# Tuning a nanobody against a nucleotidyltransferase domain

The target is a polymerase beta nucleotidyltransferase domain-containing protein from Bacteroidota. The site spans a helical face, neighbouring strands and nearby loops.

Target sequence: MIHRSLQKYLPQMISLFKKHKVKNAYVFGSAVTGNFNEKSDVDFLVNLNEGLDPVDAGEHLWDLADELEELLNRKIDLLTERSLKNPFFIKELSETKVVIYG

Starting nanobody: EVQLVESGGGLVKPGGSLRLSCAASGFTIDDYVMAWFRQAPGKEREFVSAIHSDGFLVYARSVKGRFTISRDNAKNSLYLQMNSLRAEDTAVYYCAALLSFRGSGNTENYQYWGQGTLVTVSS

Folding the sequences together gives this model.
């Protein structure tokens, strides 16, 4: 379950995910492990719909990250599953990530 | 030690083309978001283009359609093909890297920077 302070933004976050062709989205890191505060970054893992042109996909991710930062008024990190290469990190993510969309 | 070394800058006439290179050492570029920034005299460093580790591409509006970012993982090198150059493209061009995609041209997000290569577009 994501931190309560983020839950109130969930409808607006879902609207942004739909706008930017997100297939599914997760939160991980401090926002789900309990060490979260007003200054913490929010870590997102997203997957876009299949078949997007690489430039269109890049622009969606760029705009999504900016819009999430504006919505939440804090820094965020945005990763895609396709960009993950470290098997230890992938394993930790699979054990701790929380679905928020899709 | 991590090092980014840009090359390929020079003097070119408006409408001309240049290809910039960035040779990386000390890390594998396909694990990072790789980007080009530029800085004109008296101005702040501004975002030009990025290539995400999964191959997604971003271009600043001012260069979209004229510049092409690419990488060669075998040579551990990043490239910027610049076509239809204009006087306002005159700047020092920097190669940069960051571990995660933040979707921003904010220079504070980038962990590694090159020393830059000068591009002058002049008639």
């Amino acid at each position: 379950m994501i931190h309560r302070s983020l839950q109130k933004y969930l409808p607006q976050m879902i609207s942004l995910f739909k706008k930017h062709k997100v297939k599914n989205a997760y939160v991980f890191g401090s926002a789900v492990t309990g060490n979260f505060n007003e200054k913490s970054d929010v870590d997102f893992l997203v997957n876009l719909n299949e078949g997007l042109d690489p430039v269109d996909a890049g622009e969606h991710l760029w705009d999504l990250a900016d819009e999430l930062e504006e919505l939440l008024n804090r820094k965020i990190d945005l990763l895609t599953e396709r960009s993950l290469k470290n098997p230890f990190f992938i394993k930790e993510l699979s054990e701790t990530k929380v679905v928020i969309y899709g | 030690e991590v090092q980014l070394v840009e090359s390929g800058g020079g003097l070119v006439k408006p409408g001309g083309s240049l290809r910039l290179s960035c040779a990386a050492s000390g890390f594998t570029i396909d694990d990072y978001v790789m980007a080009w920034f530029r800085q004109a005299p008296g101005k702040e460093r501004e975002f030009v283009s990025a290539i995400h580790s999964d191959g997604f591409l971003v271009y600043a509006r001012s260069v979209k359609g004229r510049f092409t970012i690419s990488r060669d993982n075998a040579k551990n090198s990043l490239y910027l093909q610049m076509n239809s150059l204009r006087a306002e493209d005159t700047a020092v061009y920097y190669c940069a890297a960051l571990l995660s995609f933040r979707g921003s041209g904010n220079t504070e997000n980038y962990q590694y920077w090159g020393q830059g290569t000068l591009v002058t577009v002049s008639s």

All structures and binding outcomes here are computer predictions, not measurements. Numbering runs sequentially along each chain, without an antibody scheme. Each variant changes the parent, meaning the best nanobody so far.

## CDR contacts with the helices and strand

Binder Phe56 rests on target Leu48, Ala57 and Leu61, Ser100 hydrogen-bonds to target Asp77, and Phe101 lies against target Leu61 and Trp62. What does F56I/S100L/F101Q do to engagement?

Prediction: Probably weakens it. No reliable pose emerges. Losing two aromatic rings and a hydroxyl together may remove too much contact.

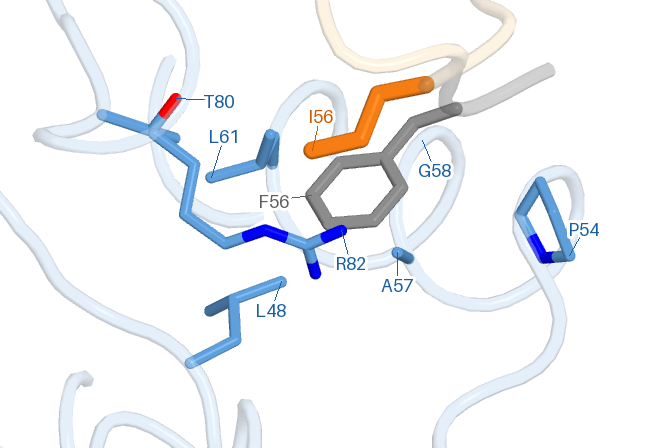
F56I near target Leu48, Ala57 and Leu61, with the old side chain gray, the new one orange and target residues blue. Throughout, dashed lines are the polar contacts of just the one model drawn; the text goes by what most predictions agree on, which may be fewer bonds.

Binder Asp31 grazes target Lys85, while Arg102 bonds to the target's Ile76 backbone and forms a salt bridge with its Asp77. Is D31K/R102K stronger or weaker?

Prediction: Weaker. The pose is uncertain. Lysine may not reproduce arginine's hydrogen bonds, and target Lys85 may repel Lys31.

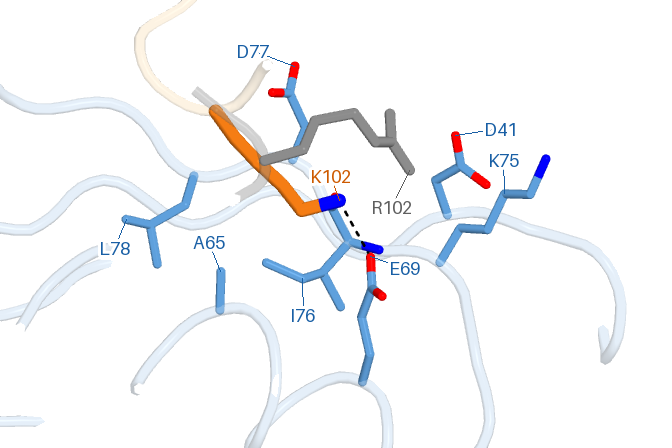
R102K near target Ile76 and Asp77.

Binder Phe56 sits against the target's Leu48 and helical face, Gly103 bonds through its backbone to target Trp62, and Ser104 brushes that ring. Would F56I/G103T/S104V outcompete the parent?

Prediction: Plausibly not; they look evenly matched, so the parent stays. Ile56 retains target Ala57 and Leu61. The bond to target Trp62 disappears, but Val104 packs there, perhaps compensating.

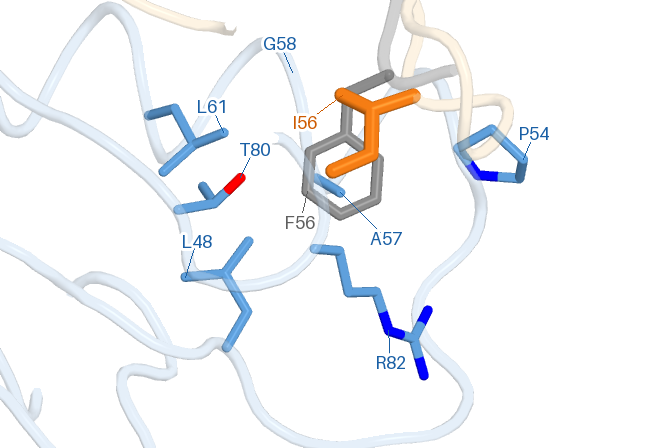
F56I beside target Ala57 and Leu61.

Binder Asp54 hydrogen-bonds to target Thr80 and Arg82, and Tyr59 skims target Val55. Does D54W/Y59F bind better or worse?

Prediction: Worse. There is no dependable pose, but bulky tryptophan probably fits poorly in aspartate's polar niche.

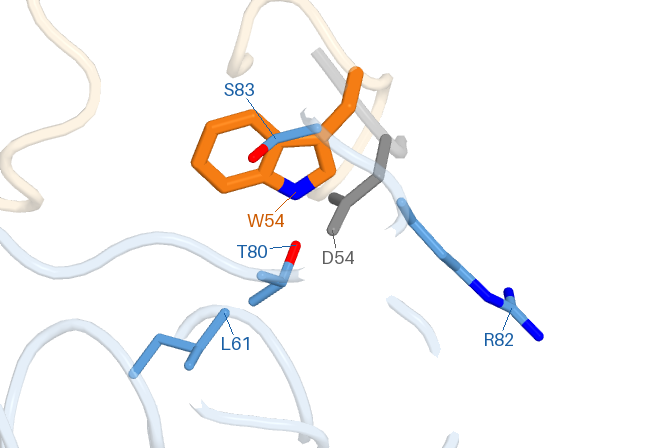
D54W near target Thr80 and Arg82.

Binder Phe56 contacts target Leu48, Ala57 and Leu61, while Val58 meets target Gly58 and Trp62. Is binding impaired by F56Y/V58K?

Prediction: No, it's preserved, and the parent stays. Tyr56 hydrogen-bonds to target Arg82, and Lys58 pairs with target Asp63. Lost packing on target Gly58 and Leu61 may cancel these gains.

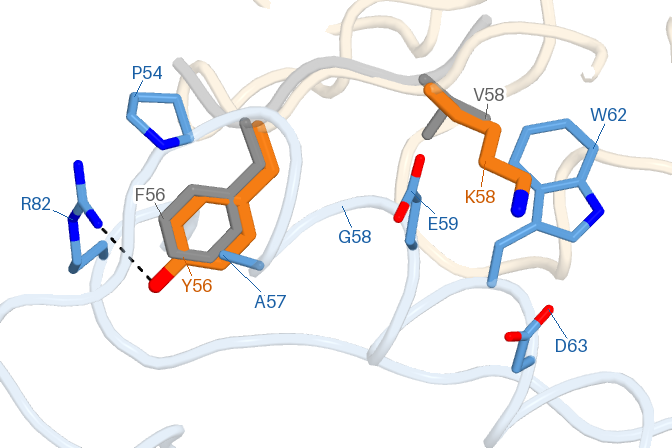
F56Y/V58K with target Trp62, Asp63 and Arg82.

Binder Phe56 and Val58 cover the helical face, and Ser100 bonds to target Asp77. Is F56L/V58K/S100D a stronger binder than the parent, or a weaker one?

Prediction: A weaker one. Its placement is unresolved, though repulsion between Asp100 and target Asp77 could contribute.

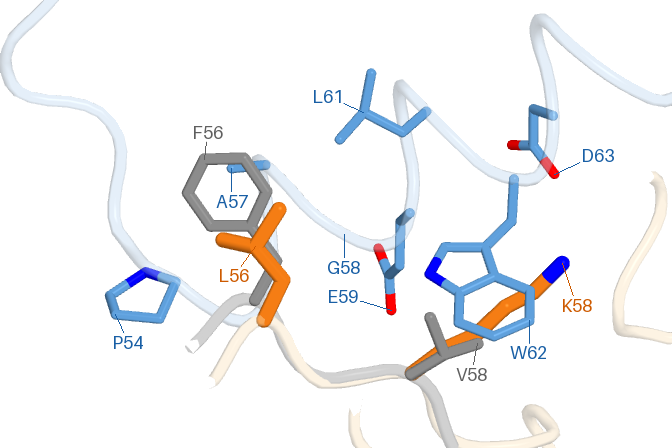
F56L/V58K near target Leu61, Trp62 and Asp63.

Binder Leu57 touches target Pro54 and Val55, Arg102 pairs with target Asp77, and Gly103 bonds to target Trp62. How does L57Y/R102V/G103L affect engagement?

Prediction: Probably weaker engagement. No pose is trustworthy. Removing the charge and replacing a flexible glycine may both unsettle CDR3.

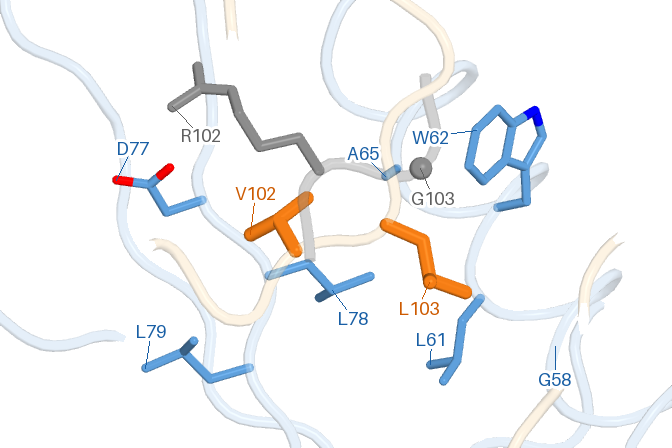
R102V/G103L laid onto the earlier design's pose, near target Trp62 and Asp77.

Binder His52 has no steady contact, Phe56 meets target Leu48, Ala57 and Leu61, and Val58 meets target Gly58 and Trp62. Is H52Q/F56I/V58F stronger or weaker?

Prediction: Much stronger, and it becomes the parent. Gln52 hydrogen-bonds to target Thr80 and joins binder Asp54 against target Ser83. Ile56 keeps target Ala57 and Leu61, while Phe58 spans target Gly58, Leu61 and Trp62. The new bond and broader nonpolar cover probably help, though no substitution is isolated.

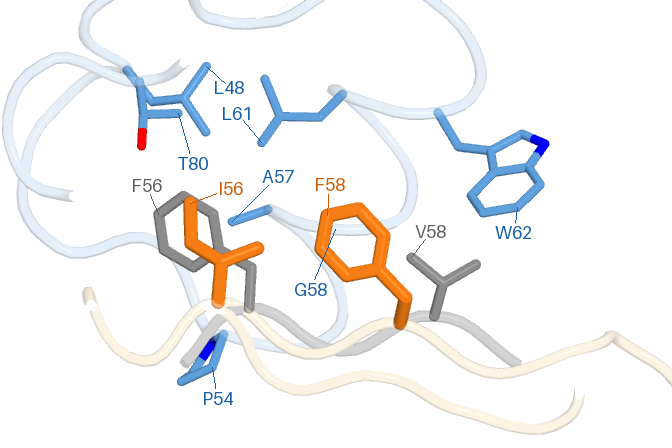
F56I/V58F with target Ala57, Leu61 and Trp62.

## CDR3's arginine and the surrounding loops

In this parent, binder Arg102 forms salt bridges with target Asp66 and Glu69, while Asp30 and Asp31 sit by target Lys85. Would D30Y/D31F/R102K outcompete it?

Prediction: No, plausibly it would lose. Both new rings lean on target Lys85, but Lys102 only grazes the strand. The missing salt bridges may outweigh that packing.

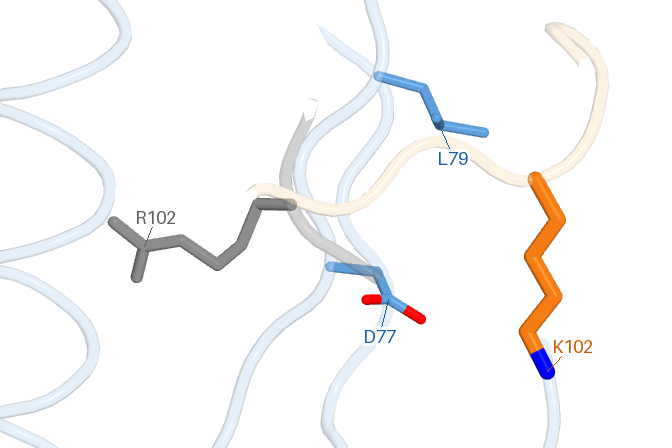
R102K near target Asp77 and Leu79, with the old binder laid onto the new pose.

Binder Gly55 skims target Pro54, Phe58 covers target Leu61 and Trp62, and Arg102 pairs with target Asp66 and Glu69. Does G55S/F58L/R102S bind better or worse?

Prediction: Worse. The pose shifts, Leu58 misses target Leu61, and Ser102 bonds to the target's Ile76 backbone. New contacts apparently cannot replace the lost packing and charge pairing.

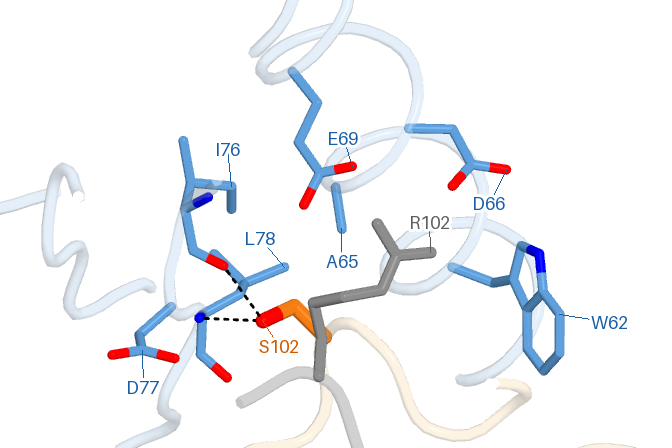
R102S with target Asp66, Glu69 and Ile76.

Binder Ser53 bonds to the target's Ser83 backbone, Asp54 to target Thr80, and Arg102 to target Asp66 and Glu69. Is binding impaired by S53L/D54N/R102Q?

Prediction: Yes, severely. Asn54 keeps its bond, but Leu53 offers only packing and Gln102 finds no steady partner. Those polar losses are likely causes.

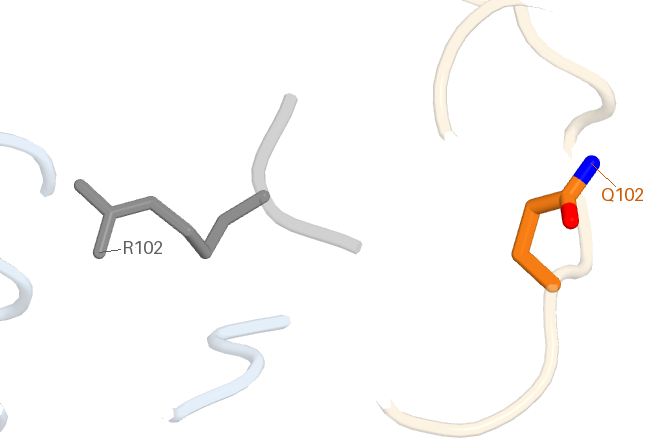
R102Q, with the old binder laid onto the new pose and no target residue close enough to draw.

## The CDR2 edge and CDR3 tip

Binder Leu57 rests on target Pro54 and Val55, and Phe101 on target Leu61, Trp62 and Leu78. Is L57I/F101Y a stronger binder or a weaker one?

Prediction: A weaker one. Ile57 keeps the same contacts, while Tyr101 moves to target Leu79. Its hydroxyl may suit the former nonpolar spot poorly.

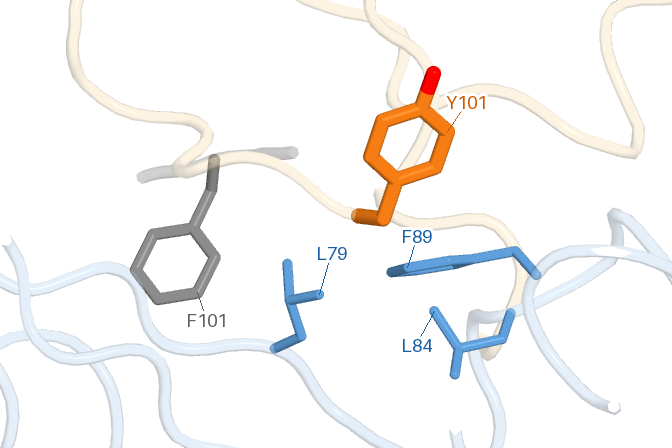
F101Y near target Leu79, Leu84 and Phe89, with the old binder laid onto the new pose.

Binder Leu57 adds a backbone bond to its packing at target Pro54, and Ser100 now only brushes target Leu79. What does L57S/S100T do to engagement?

Prediction: Probably weakens it greatly. Ser57 keeps the backbone bond without the packing, and binder Asp54 loses its bond to target Thr80. Thr100 remains peripheral, suggesting that leucine's side chain matters.

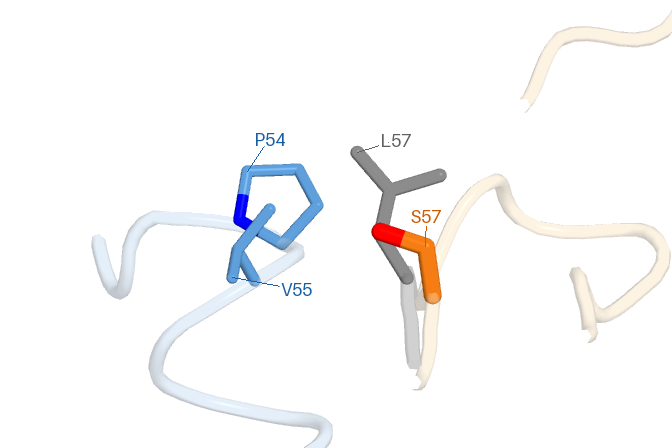
L57S beside target Pro54 and Val55.

Binder Asp54 engages target Thr80, Arg82 and Ser83, and Gly55 grazes target Pro54. Is D54T/G55M stronger or weaker?

Prediction: Much weaker. The pose shifts, both new residues make only glancing contact, and binder Ser53 loses its hydrogen bond. The CDR2 turn may be distorted.

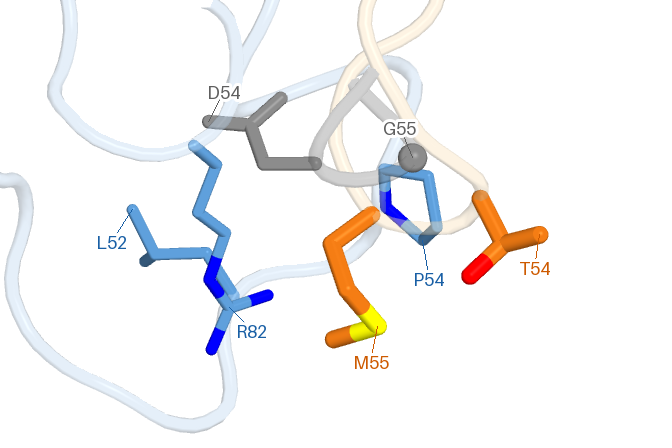
D54T/G55M near target Leu52, Pro54 and Arg82, with the old binder laid onto the new pose.

Binder Phe101 lies against target Leu61, Trp62 and Leu78, and Ser104 hydrogen-bonds to target Asp41 and Asp77. Would F101Q/S104P outcompete the parent?

Prediction: Yes, plausibly, and it becomes the parent. Gln101 settles on target Leu79 and Leu84, and the binder's Gly103 backbone bonds to target Asp77. Pro104 hardly reaches the target but may stiffen the loop. F101Q also appears in an earlier losing variant, so its companions seem to matter.

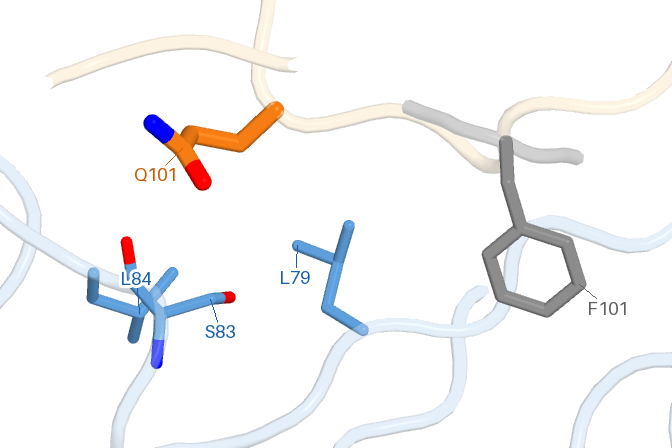
F101Q near target Leu79, Ser83 and Leu84, with the old binder laid onto the new pose.

Binder Asp31 skims target Lys85, Leu57 covers target Pro54 and Val55, and Pro104 brushes target Trp62. Does D31Y/L57V/P104L bind better or worse?

Prediction: Far worse. Tyr31 and Leu104 add packing, and Val57 keeps its partners. However, binder Gly103 loses its bond to target Asp77, hinting that loop shape outweighs added contact.

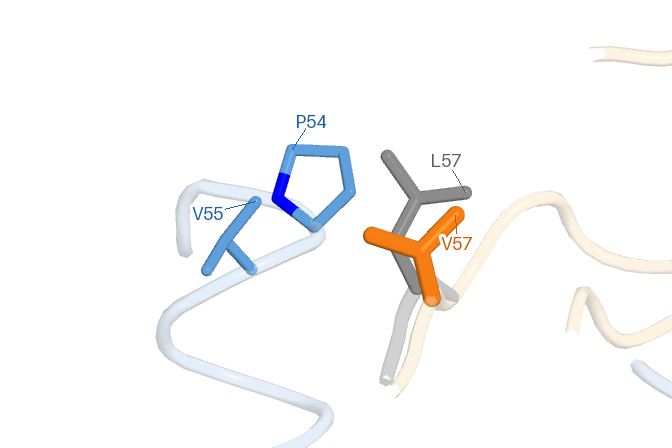
L57V beside target Pro54 and Val55.

Binder Phe58 covers target Gly58, Leu61 and Trp62, Tyr59 rests on target Val55, and Pro104 grazes target Trp62. Is F58I/Y59L/P104L a stronger binder or a weaker one?

Prediction: A far weaker one. No reliable pose shows why, though losing two rings and proline's rigidity could contribute.

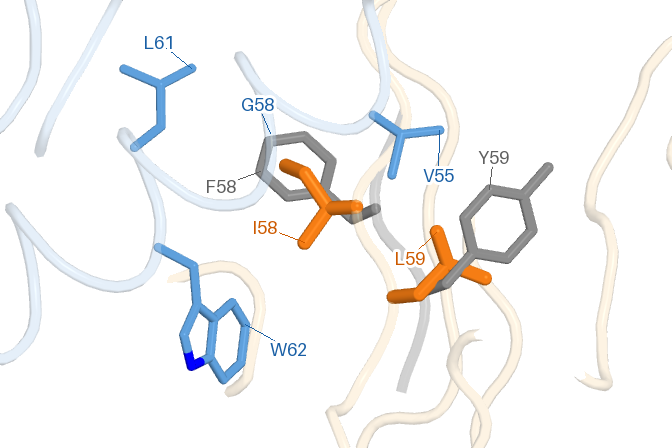
F58I/Y59L near target Val55, Leu61 and Trp62.

## The whole interface

The best design carries H52Q/F56I/V58F/F101Q/S104P. Its interface is confidently modelled, and it is predicted to bind far better than the start.

Final nanobody: EVQLVESGGGLVKPGGSLRLSCAASGFTIDDYVMAWFRQAPGKEREFVSAIQSDGILFYARSVKGRFTISRDNAKNSLYLQMNSLRAEDTAVYYCAALLSQRGPGNTENYQYWGQGTLVTVSS

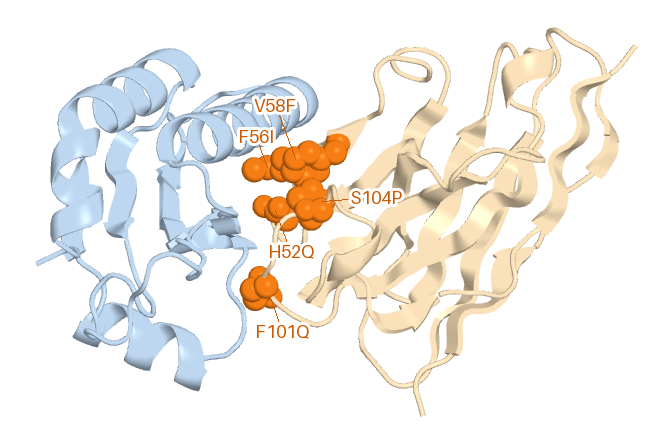
The final complex, with the target pale blue, the binder pale orange and substituted side chains as orange spheres.

Against the target's helical face, the predictions favor nonpolar binder residues: Ile56 and Leu57, with aromatic Phe58 and Tyr59. Around target Thr80 and Ser83, they favor hydrogen bonding from binder Gln52, Ser53 and Asp54, next to a small Gly55. In CDR3, they favor Gln101 together with Pro104, and an arginine at 102 that reaches an acidic target residue, Asp77 in the final model.

They disfavor every variant that replaces binder Asp54, Leu57, Arg102 or, once present, Phe58 or Pro104, although each such substitution comes with others. Variants with added rings at binder positions 30 or 31 also lose, so extra packing appears a poor trade for the salt bridges and hydrogen bonds already in place.